Researcher: A proline at the start of a helix sits in the site on our target, a DUF2795 domain-containing protein from Legionella. The binder is an antibody Fv.

The target sequence: MSRSQDINPIEVQKYLKGINFPASKQNIIDCAKKNGAPSEVVDTIKNIKEEQFSSPTDISKHINKH

The starting design: VH: QVQLQESGPGLVKPSETLSLTCTVSGGSISSNNLDLGWIRQPPGKGLEWIGSIDSSGSPYYNPSLKSRVTISVDTSKNQFSLKMNSMTAADTAVYYCAREQDLFYLLLRDDDSNVEYYWGQGTLVTVSS VL: QSALTQPPSVSGAPGQRVAISCTGSSAGSLFSGLVHWYQQLPRTAPKLLIYGNDKRASGVPDRFSGSQSGTSASLVITGLQPEDEADYFCQSVDLDSYLGVFGTGTKVTVL

The predicted pose of the binder on its target:
């Protein structure tokens, strides 16, 4: 499946402990990997269109945008 | 200490517009990861978010109310406000202003030293002719 | 559905354990899996009690605990005290509006 699955944003957010805002997508990817996120979660982050995020809610609302 | 205080009329006529102001003292209204918003509680009933504005200025409104609600921020006065059009008796409630951390941000914290939440004492607004 | 479901009331004698459920619909967007709990004493503004499903806010006694599984969350009060008599509200996030959604509220009565 090449399209992103709709994922509950909570399943991504729980791997973002220690993230600081504003954050780049790469900052979020690095943080998720450091916290042991599975490849599905990392791939979900990589597929977000936005490159900069001002808050955790900002991340969540963009996770399932296509 | 940060404190929030609601001000505005306690009585509004049906069909008219409610205007409330929340004054923030003891700290800046602007802060990362802090949302500004309004909650209401009809007498003897539960709590309902009306809407909020995040630290980037993005508004989030309750879908059932959004056609008649505007929340705005005046950083120069350290205030934010609620305007709600077309008031009816069903809108009679205690109105709270609040400054709270982003709801998802609270998941990211495992240390309560930085958990910030501030509510006003609430103001009763009665809609009656 | 505009709110999360809680029992209207629960009661217990001092020293007993009470539990308050907070349930969302599996088909709805109102329960994100992230739950906060508020305590509201009579004629006061609500106070944050539990955040991030299971973390106690500052000054909250450890007899209060929270948990979450599936579309449900629970607040447990052990060693119930007279001062625990209050209304309790859960709050989750609506994944369509990204605004908080409160539960219907539970009155705790200490017998």
């Amino acid at each position: 499946m090449s399209r992103s699955q709709d994922i509950n944003p909570i399943e991504v957010q729980k791997y973002l402990k220690g993230i600081n805002f504003p954050a780049s997508k790469q900052n979020i990817i690095d943080c998720a990997k450091k916290n042991g996120a599975p490849s599905e979660v990392v791939d979900t982050i990589k597929n977000i269109k936005e490159e900069q995020f001002s808050s955790p809610t900002d991340i969540s609302k963009h996770i399932n945008k296509h | 200490q940060v404190q929030l205080q609601e001000s505005g009329p306690g009585l509004v006529k049906p069909s008219e517009t409610l205007s409330l102001t929340c004054t923030v003292s003891g700290g800046s209204i602007s802060s990362n990861n802090l949302d500004l918003g309004w909650i209401r509680q009809p007498p003897g009933k539960g709590l309902e978010w009306i809407g909020s504005i995040d630290s980037s200025g993005s508004p989030y409104y309750n879908p059932s109310l959004k056609s008649r609600v505007t929340i705005s921020v005046d950083t120069s006065k350290n205030q934010f406000s609620l305007k709600m059009n077309s008031m009816t008796a069903a809108d009679t409630a205690v109105y709270y202003c609040a400054r709270e951390q982003d709801l998802f941000y609270l998941l990211l914290r495992d240390d309560d030293s930085n958990v910030e939440y501030y509510w006003g004492q609430g103001t009763l607004v009665t809609v009656s002719s | 559905q505009s709110a999360l479901t809680q029992p209207p009331s629960v009661s217990g004698a001092p020293g007993q354990r009470v539990a308050i459920s907070c349930t969302g619909s599996s088909a709805g967007s109102l329960f994100s899996g992230l739950v906060h709990w508020y305590q509201q004493l009579p004629r006061t503004a609500p106070k944050l009690l539990i955040y991030g499903n299971d973390k106690r806010a500052s000054g909250v006694p450890d007899r209060f605990s929270g948990s979450q599984s599936g579309t449900s969350a629970s607040l447990v009060i052990t060693g119930l005290q007279p001062e625990d008599e209050a209304d309790y509200f859960c709050q989750s996030v609506d994944l369509d509006s990204y605004l908080g959604v409160f539960g219907t509220g539970t009155k705790v009565t200490v017998l």

Modeller: All structures and binding effects here are computed, not measured. Numbering runs sequentially along each chain, and residues without a VH or VL label are the target's. That proline, Pro56, starts out against CDR-H3, which also reaches the helix carrying Ile10 and Gln13.

Researcher: The first round swaps VH tyrosine 60 to histidine, VH phenylalanine 104 to methionine and VL leucine 95 to tryptophan. What happens?

Modeller: The set is predicted to be strongly deleterious. Originally, VH Tyr60 hydrogen-bonds to Lys61, VL Leu95 touches Pro9, and VH Phe104 spans Ile10, Gln13, Pro56, Thr57 and Ser60. The variant has no reliable placement, so the cause stays open.

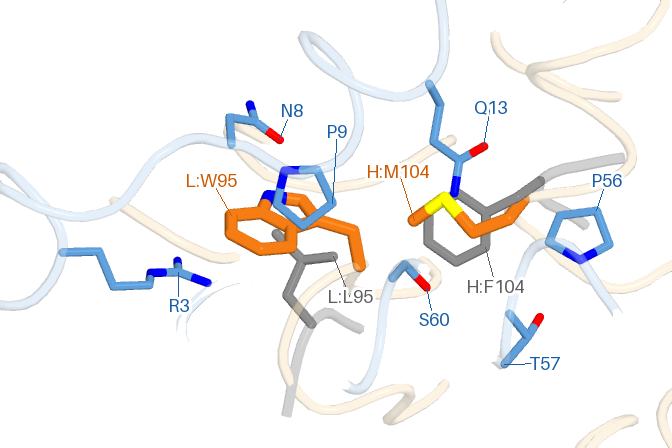
VH phenylalanine 104 to methionine and VL leucine 95 to tryptophan near Pro9, Gln13 and Pro56, with old side chains gray, new ones orange and target residues blue. In every panel, a dashed line is a polar contact in that particular model; only those that persist from model to model count as bonds in the text.

Researcher: What about VH serine 56 to methionine with VH leucine 108 to glutamine?

Modeller: This pair is predicted to be beneficial and enters the working design. In CDR-H2, serine only grazed Ser54, while the longer methionine rests on it and Pro22. In CDR-H3, glutamine keeps leucine's Leu16 contact and trades Pro56 for a hydrogen bond to Gln13. VH Asp54 gains hydrogen bonds to Ser54 and Ser55, plausibly helping offset losses that include VH Tyr60's bond to Lys61.

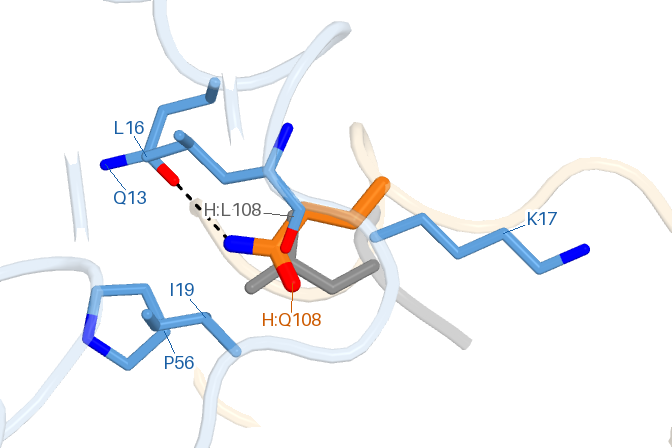
VH leucine 108 to glutamine, with Gln13, Leu16 and Pro56.

Researcher: And VH tyrosine 60 to tryptophan, VH aspartate 102 to leucine and VL glycine 33 to tyrosine?

Modeller: Together they are predicted to be strongly deleterious, leaving no dependable pose. VH Tyr60 lay against Thr57 and Lys61, and VL Gly33 brushed Ile10, so larger rings might crowd them. Leucine's side chain also cannot replace VH Asp102's hydrogen bonds to Thr57.

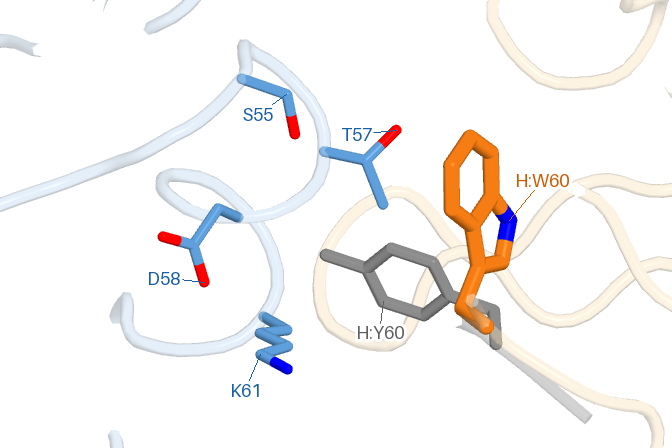
VH tyrosine 60 to tryptophan, overlaid on the earlier pose beside Thr57 and Lys61.

Researcher: VH leucine 103 to phenylalanine, alone?

Modeller: It is predicted to be beneficial and is kept. Neither residue touches the target consistently, so contacts don't explain the gain.

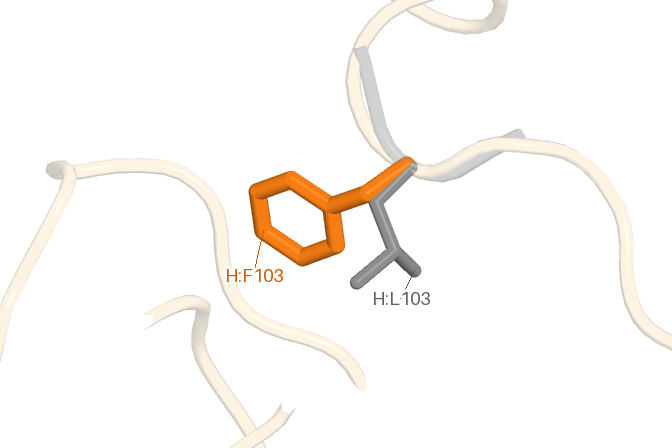
VH leucine 103 to phenylalanine, with no target residue close enough to draw.

Researcher: How about VH serine 55 to histidine, VH serine 58 to asparagine and VH leucine 107 to alanine?

Modeller: The trio is predicted to be beneficial, and all carry forward. Histidine adds a faint touch on Phe21, asparagine gives up a hydrogen bond to Ser54, and alanine keeps Ile10 but leaves Gln13. VH Asp110 loses its salt bridge to Lys17. However, VH Phe104 regains Ile10, VH Tyr105 settles on Pro56 and VH Gln108 on Gln13. The smaller alanine may let its neighbors seat better, though no swap is isolated.

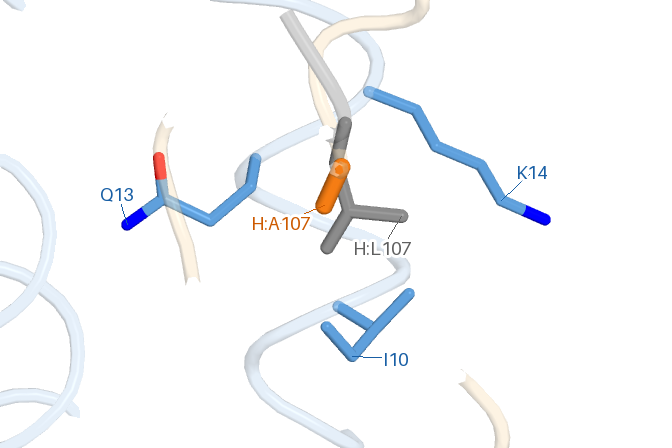
VH leucine 107 to alanine, facing Ile10, Gln13 and Lys14.

Researcher: VH aspartate 102 to proline with VH tyrosine 105 to phenylalanine?

Modeller: That is predicted to be strongly deleterious, and the binder finds no trustworthy position. Both originals touched Pro56. Phenylalanine only drops a hydroxyl, whereas proline removes the carboxylate beside Thr57 and constrains the backbone, making it the likelier suspect.

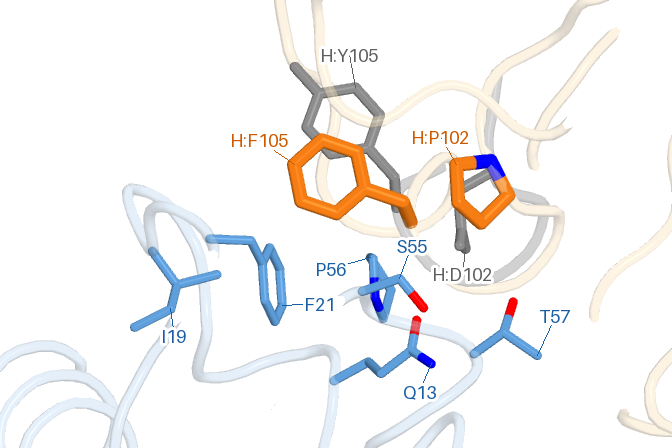
VH aspartate 102 to proline and VH tyrosine 105 to phenylalanine, near Pro56 and Thr57.

Researcher: VH phenylalanine 104 to isoleucine with VH tyrosine 105 to glutamine?

Modeller: The effect is predicted to be strongly deleterious. Glutamine still meets Pro56, but isoleucine loses it, and VH Ala107 slips off Ile10. A branched side chain may cover this surface less well than a flat ring.

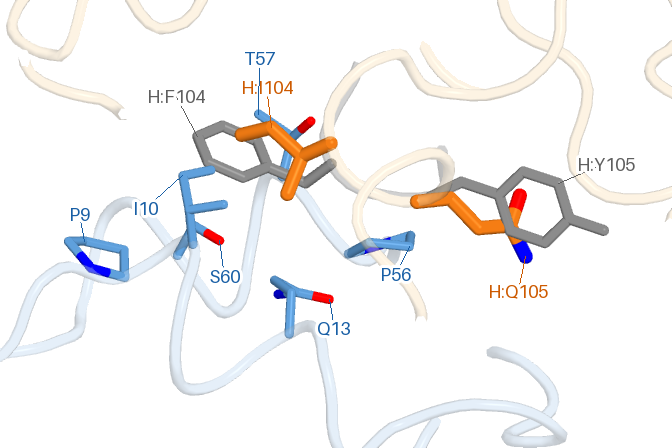
VH phenylalanine 104 to isoleucine and VH tyrosine 105 to glutamine, with Ile10, Gln13 and Pro56.

Researcher: What does VH tyrosine 105 to glutamate do?

Modeller: It is predicted to be neutral, so tyrosine stays. Glutamate also lies against Pro56, suggesting that this position needs no ring and pointing toward the isoleucine in the previous round.

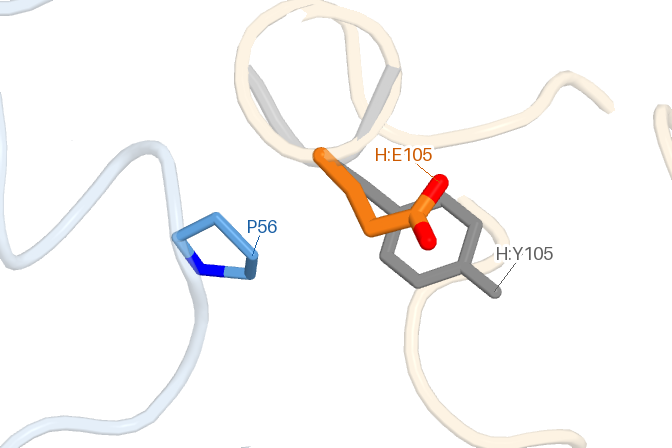
VH tyrosine 105 to glutamate beside Pro56.

Researcher: VH methionine 56 back to serine, with VH arginine 109 to proline?

Modeller: These are predicted to be deleterious. Serine loses Pro22 and only skims Ser54. Proline meets Lys14 where arginine grazed Lys17, and VH Gln108 loses its packing on Gln13. Either the lost methionine or a stiffer CDR-H3 could be responsible.

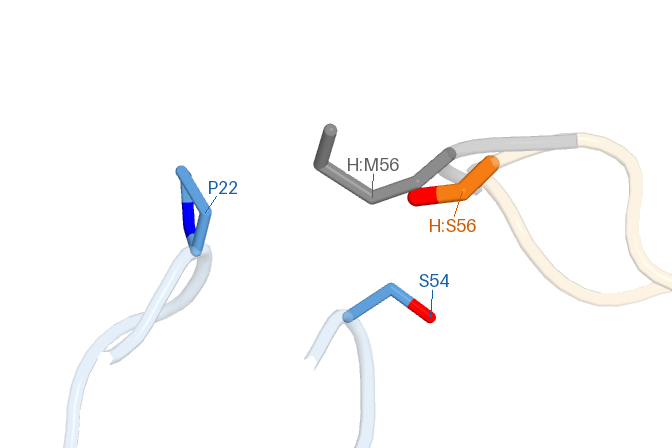
VH methionine 56 to serine, with Pro22 and Ser54.

Researcher: VH glutamate 116 to aspartate?

Modeller: This swap is predicted to be neutral and is not kept. It preserves the charge at a CDR-H3 position with no lasting target contact, though VH Tyr105 comes off Pro56.

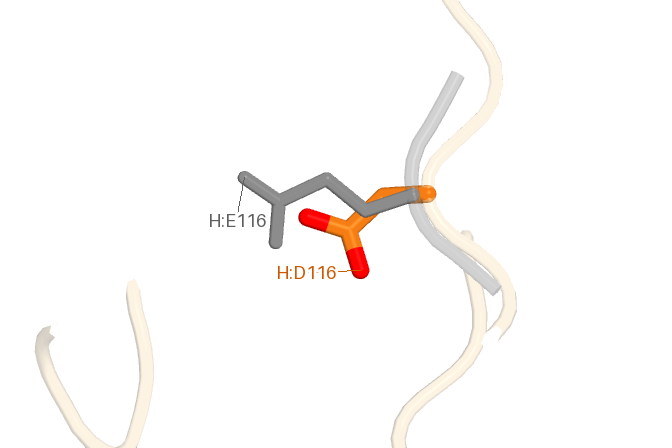
VH glutamate 116 to aspartate, with no target residue near enough to show.

Researcher: VH aspartate 102 to glycine with VL leucine 95 to isoleucine?

Modeller: The combination is predicted to be strongly deleterious, with no credible pose. VL Leu95 only brushed Pro9, so the greater loss is probably VH Asp102, whose bonds to Thr57's side chain and backbone suit the start of a helix.

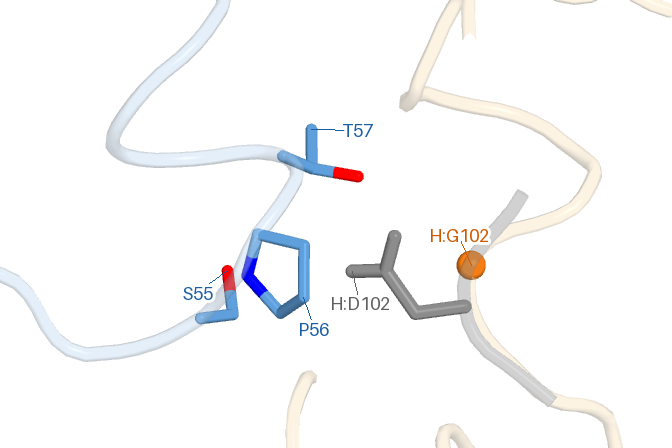
VH aspartate 102 to glycine, overlaid on the earlier pose near Ser55, Pro56 and Thr57.

Researcher: VH tyrosine 105 to aspartate with VH arginine 109 to lysine?

Modeller: They are predicted to be deleterious. Aspartate keeps Pro56, but lysine loses arginine's slight touch on Lys17, and VH Gln108 leaves Leu16. New contacts with Phe21 apparently don't compensate. Since glutamate was tolerated at VH 105, charge alone is an unlikely explanation.

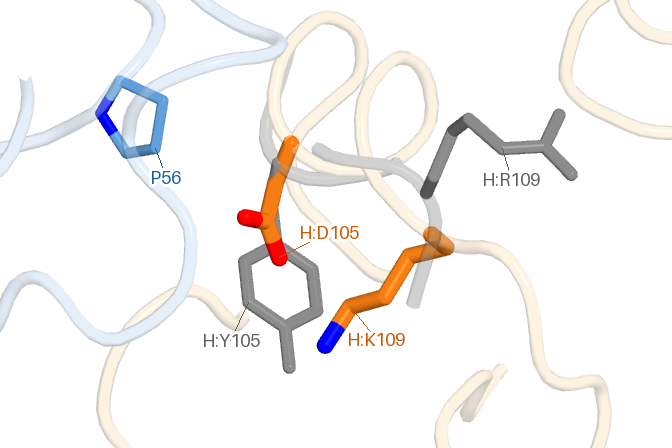
VH tyrosine 105 to aspartate and VH arginine 109 to lysine, with Pro56.

Researcher: VH asparagine 58 to threonine, VH phenylalanine 104 to leucine and VL tyrosine 98 to phenylalanine?

Modeller: This set is predicted to be strongly deleterious, although the Lys17 salt bridge returns. Threonine drops a faint contact with Asp58, and the VL ring keeps its partners. Leucine loses Ile10 and Ser60, suggesting that it is too small to bridge both helices.

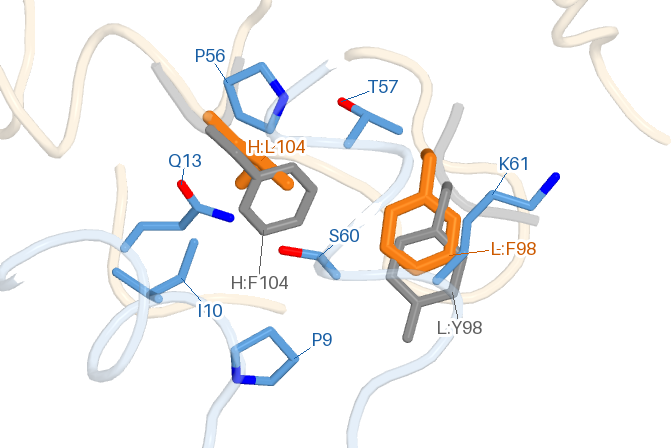
VH phenylalanine 104 to leucine and VL tyrosine 98 to phenylalanine, with Ile10, Thr57, Ser60 and Lys61.

Researcher: VL leucine 95 to phenylalanine?

Modeller: It is predicted to be neutral, and leucine remains. The ring in CDR-L3 sits more fully on Pro9, but that extra contact seems to add little.

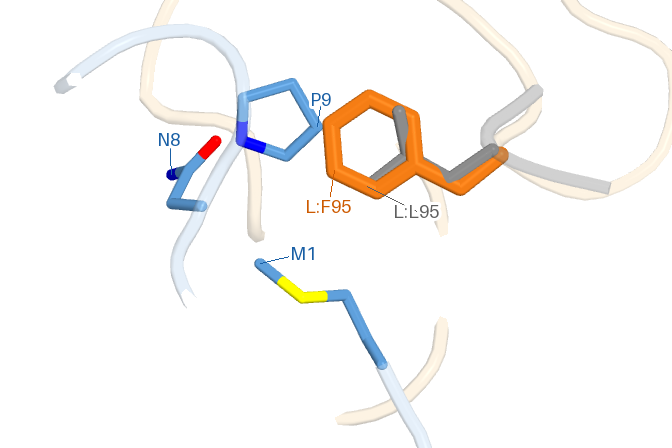
VL leucine 95 to phenylalanine near Asn8 and Pro9.

Researcher: VH aspartate 102 to tyrosine with VL serine 32 to leucine?

Modeller: The pair is predicted to be strongly deleterious, and no convincing complex forms. VL Ser32 bonded to Asn8 through its backbone, which leucine could in principle do too. A bulky tyrosine in aspartate's place beside Thr57 seems the likelier problem.

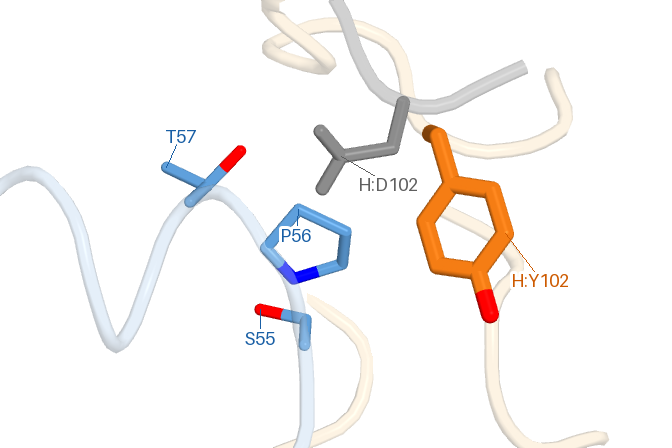
VH aspartate 102 to tyrosine, with Ser55, Pro56 and Thr57.

Researcher: VH aspartate 54 to threonine with VH phenylalanine 104 to alanine?

Modeller: These too are predicted to be strongly deleterious. Threonine forfeits the hydrogen bonds to Ser54 and Ser55, while alanine cannot reach Ile10 or Ser60. Both losses may matter, despite a new bond from VL Tyr98 to Ser60's backbone.

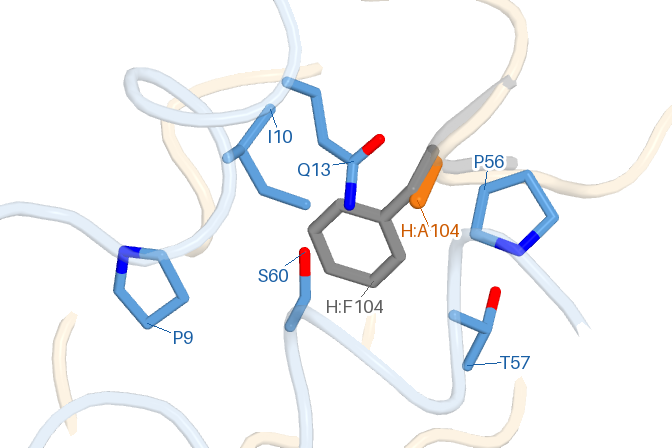
VH phenylalanine 104 to alanine, with Ile10, Gln13, Pro56 and Ser60.

Researcher: And VL tyrosine 98 to phenylalanine by itself?

Modeller: Alone it is predicted to be neutral, so the working design stands. Either ring covers Thr57, Ser60 and Lys61, suggesting that the hydroxyl is dispensable. The earlier loss involving this swap therefore probably came from its VH companions.

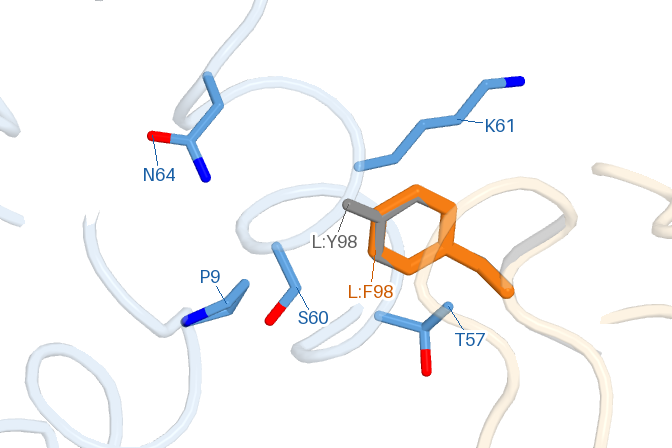
VL tyrosine 98 to phenylalanine, with Thr57, Ser60 and Lys61.

Researcher: Which design comes out best?

Modeller: The working design from round five, predicted to bind far better than the start, with a confidently modelled interface. It carries VH His55, Met56, Asn58, Phe103, Ala107 and Gln108, with VL unchanged.

Its sequence: VH: QVQLQESGPGLVKPSETLSLTCTVSGGSISSNNLDLGWIRQPPGKGLEWIGSIDHMGNPYYNPSLKSRVTISVDTSKNQFSLKMNSMTAADTAVYYCAREQDFFYLAQRDDDSNVEYYWGQGTLVTVSS VL: QSALTQPPSVSGAPGQRVAISCTGSSAGSLFSGLVHWYQQLPRTAPKLLIYGNDKRASGVPDRFSGSQSGTSASLVITGLQPEDEADYFCQSVDLDSYLGVFGTGTKVTVL

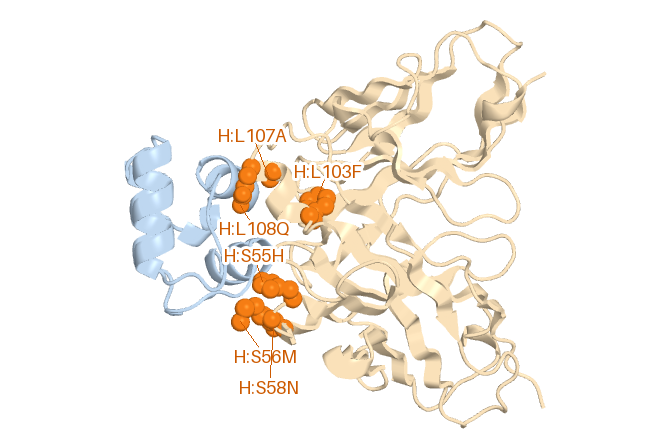
The final complex, target pale blue and binder pale orange, with side chains that differ from the start as orange spheres.

Researcher: What does this target want from a binder?

Modeller: The predictions favor an aspartate at VH 102, bonded to Thr57, and a phenylalanine at VH 104, spanning from Ile10 to Pro56 and Ser60. Every variant replacing either fares much worse, although each also carries other swaps.

Around that core, they favor VH Asp54 bonding to Ser54 and Ser55, a long hydrophobic VH Met56 on Pro22, a small VH Ala107 against Ile10 and a polar VH Gln108 at Gln13, all supported only in combination. Phenylalanine at VH 103 helps without steady contact. VL 98 accepts tyrosine or phenylalanine, while VH 105 and VL 95 allow some variety. Avoid removing the carboxylate at Thr57, shrinking the central ring, or assuming that an extra contact or salt bridge means better predicted binding.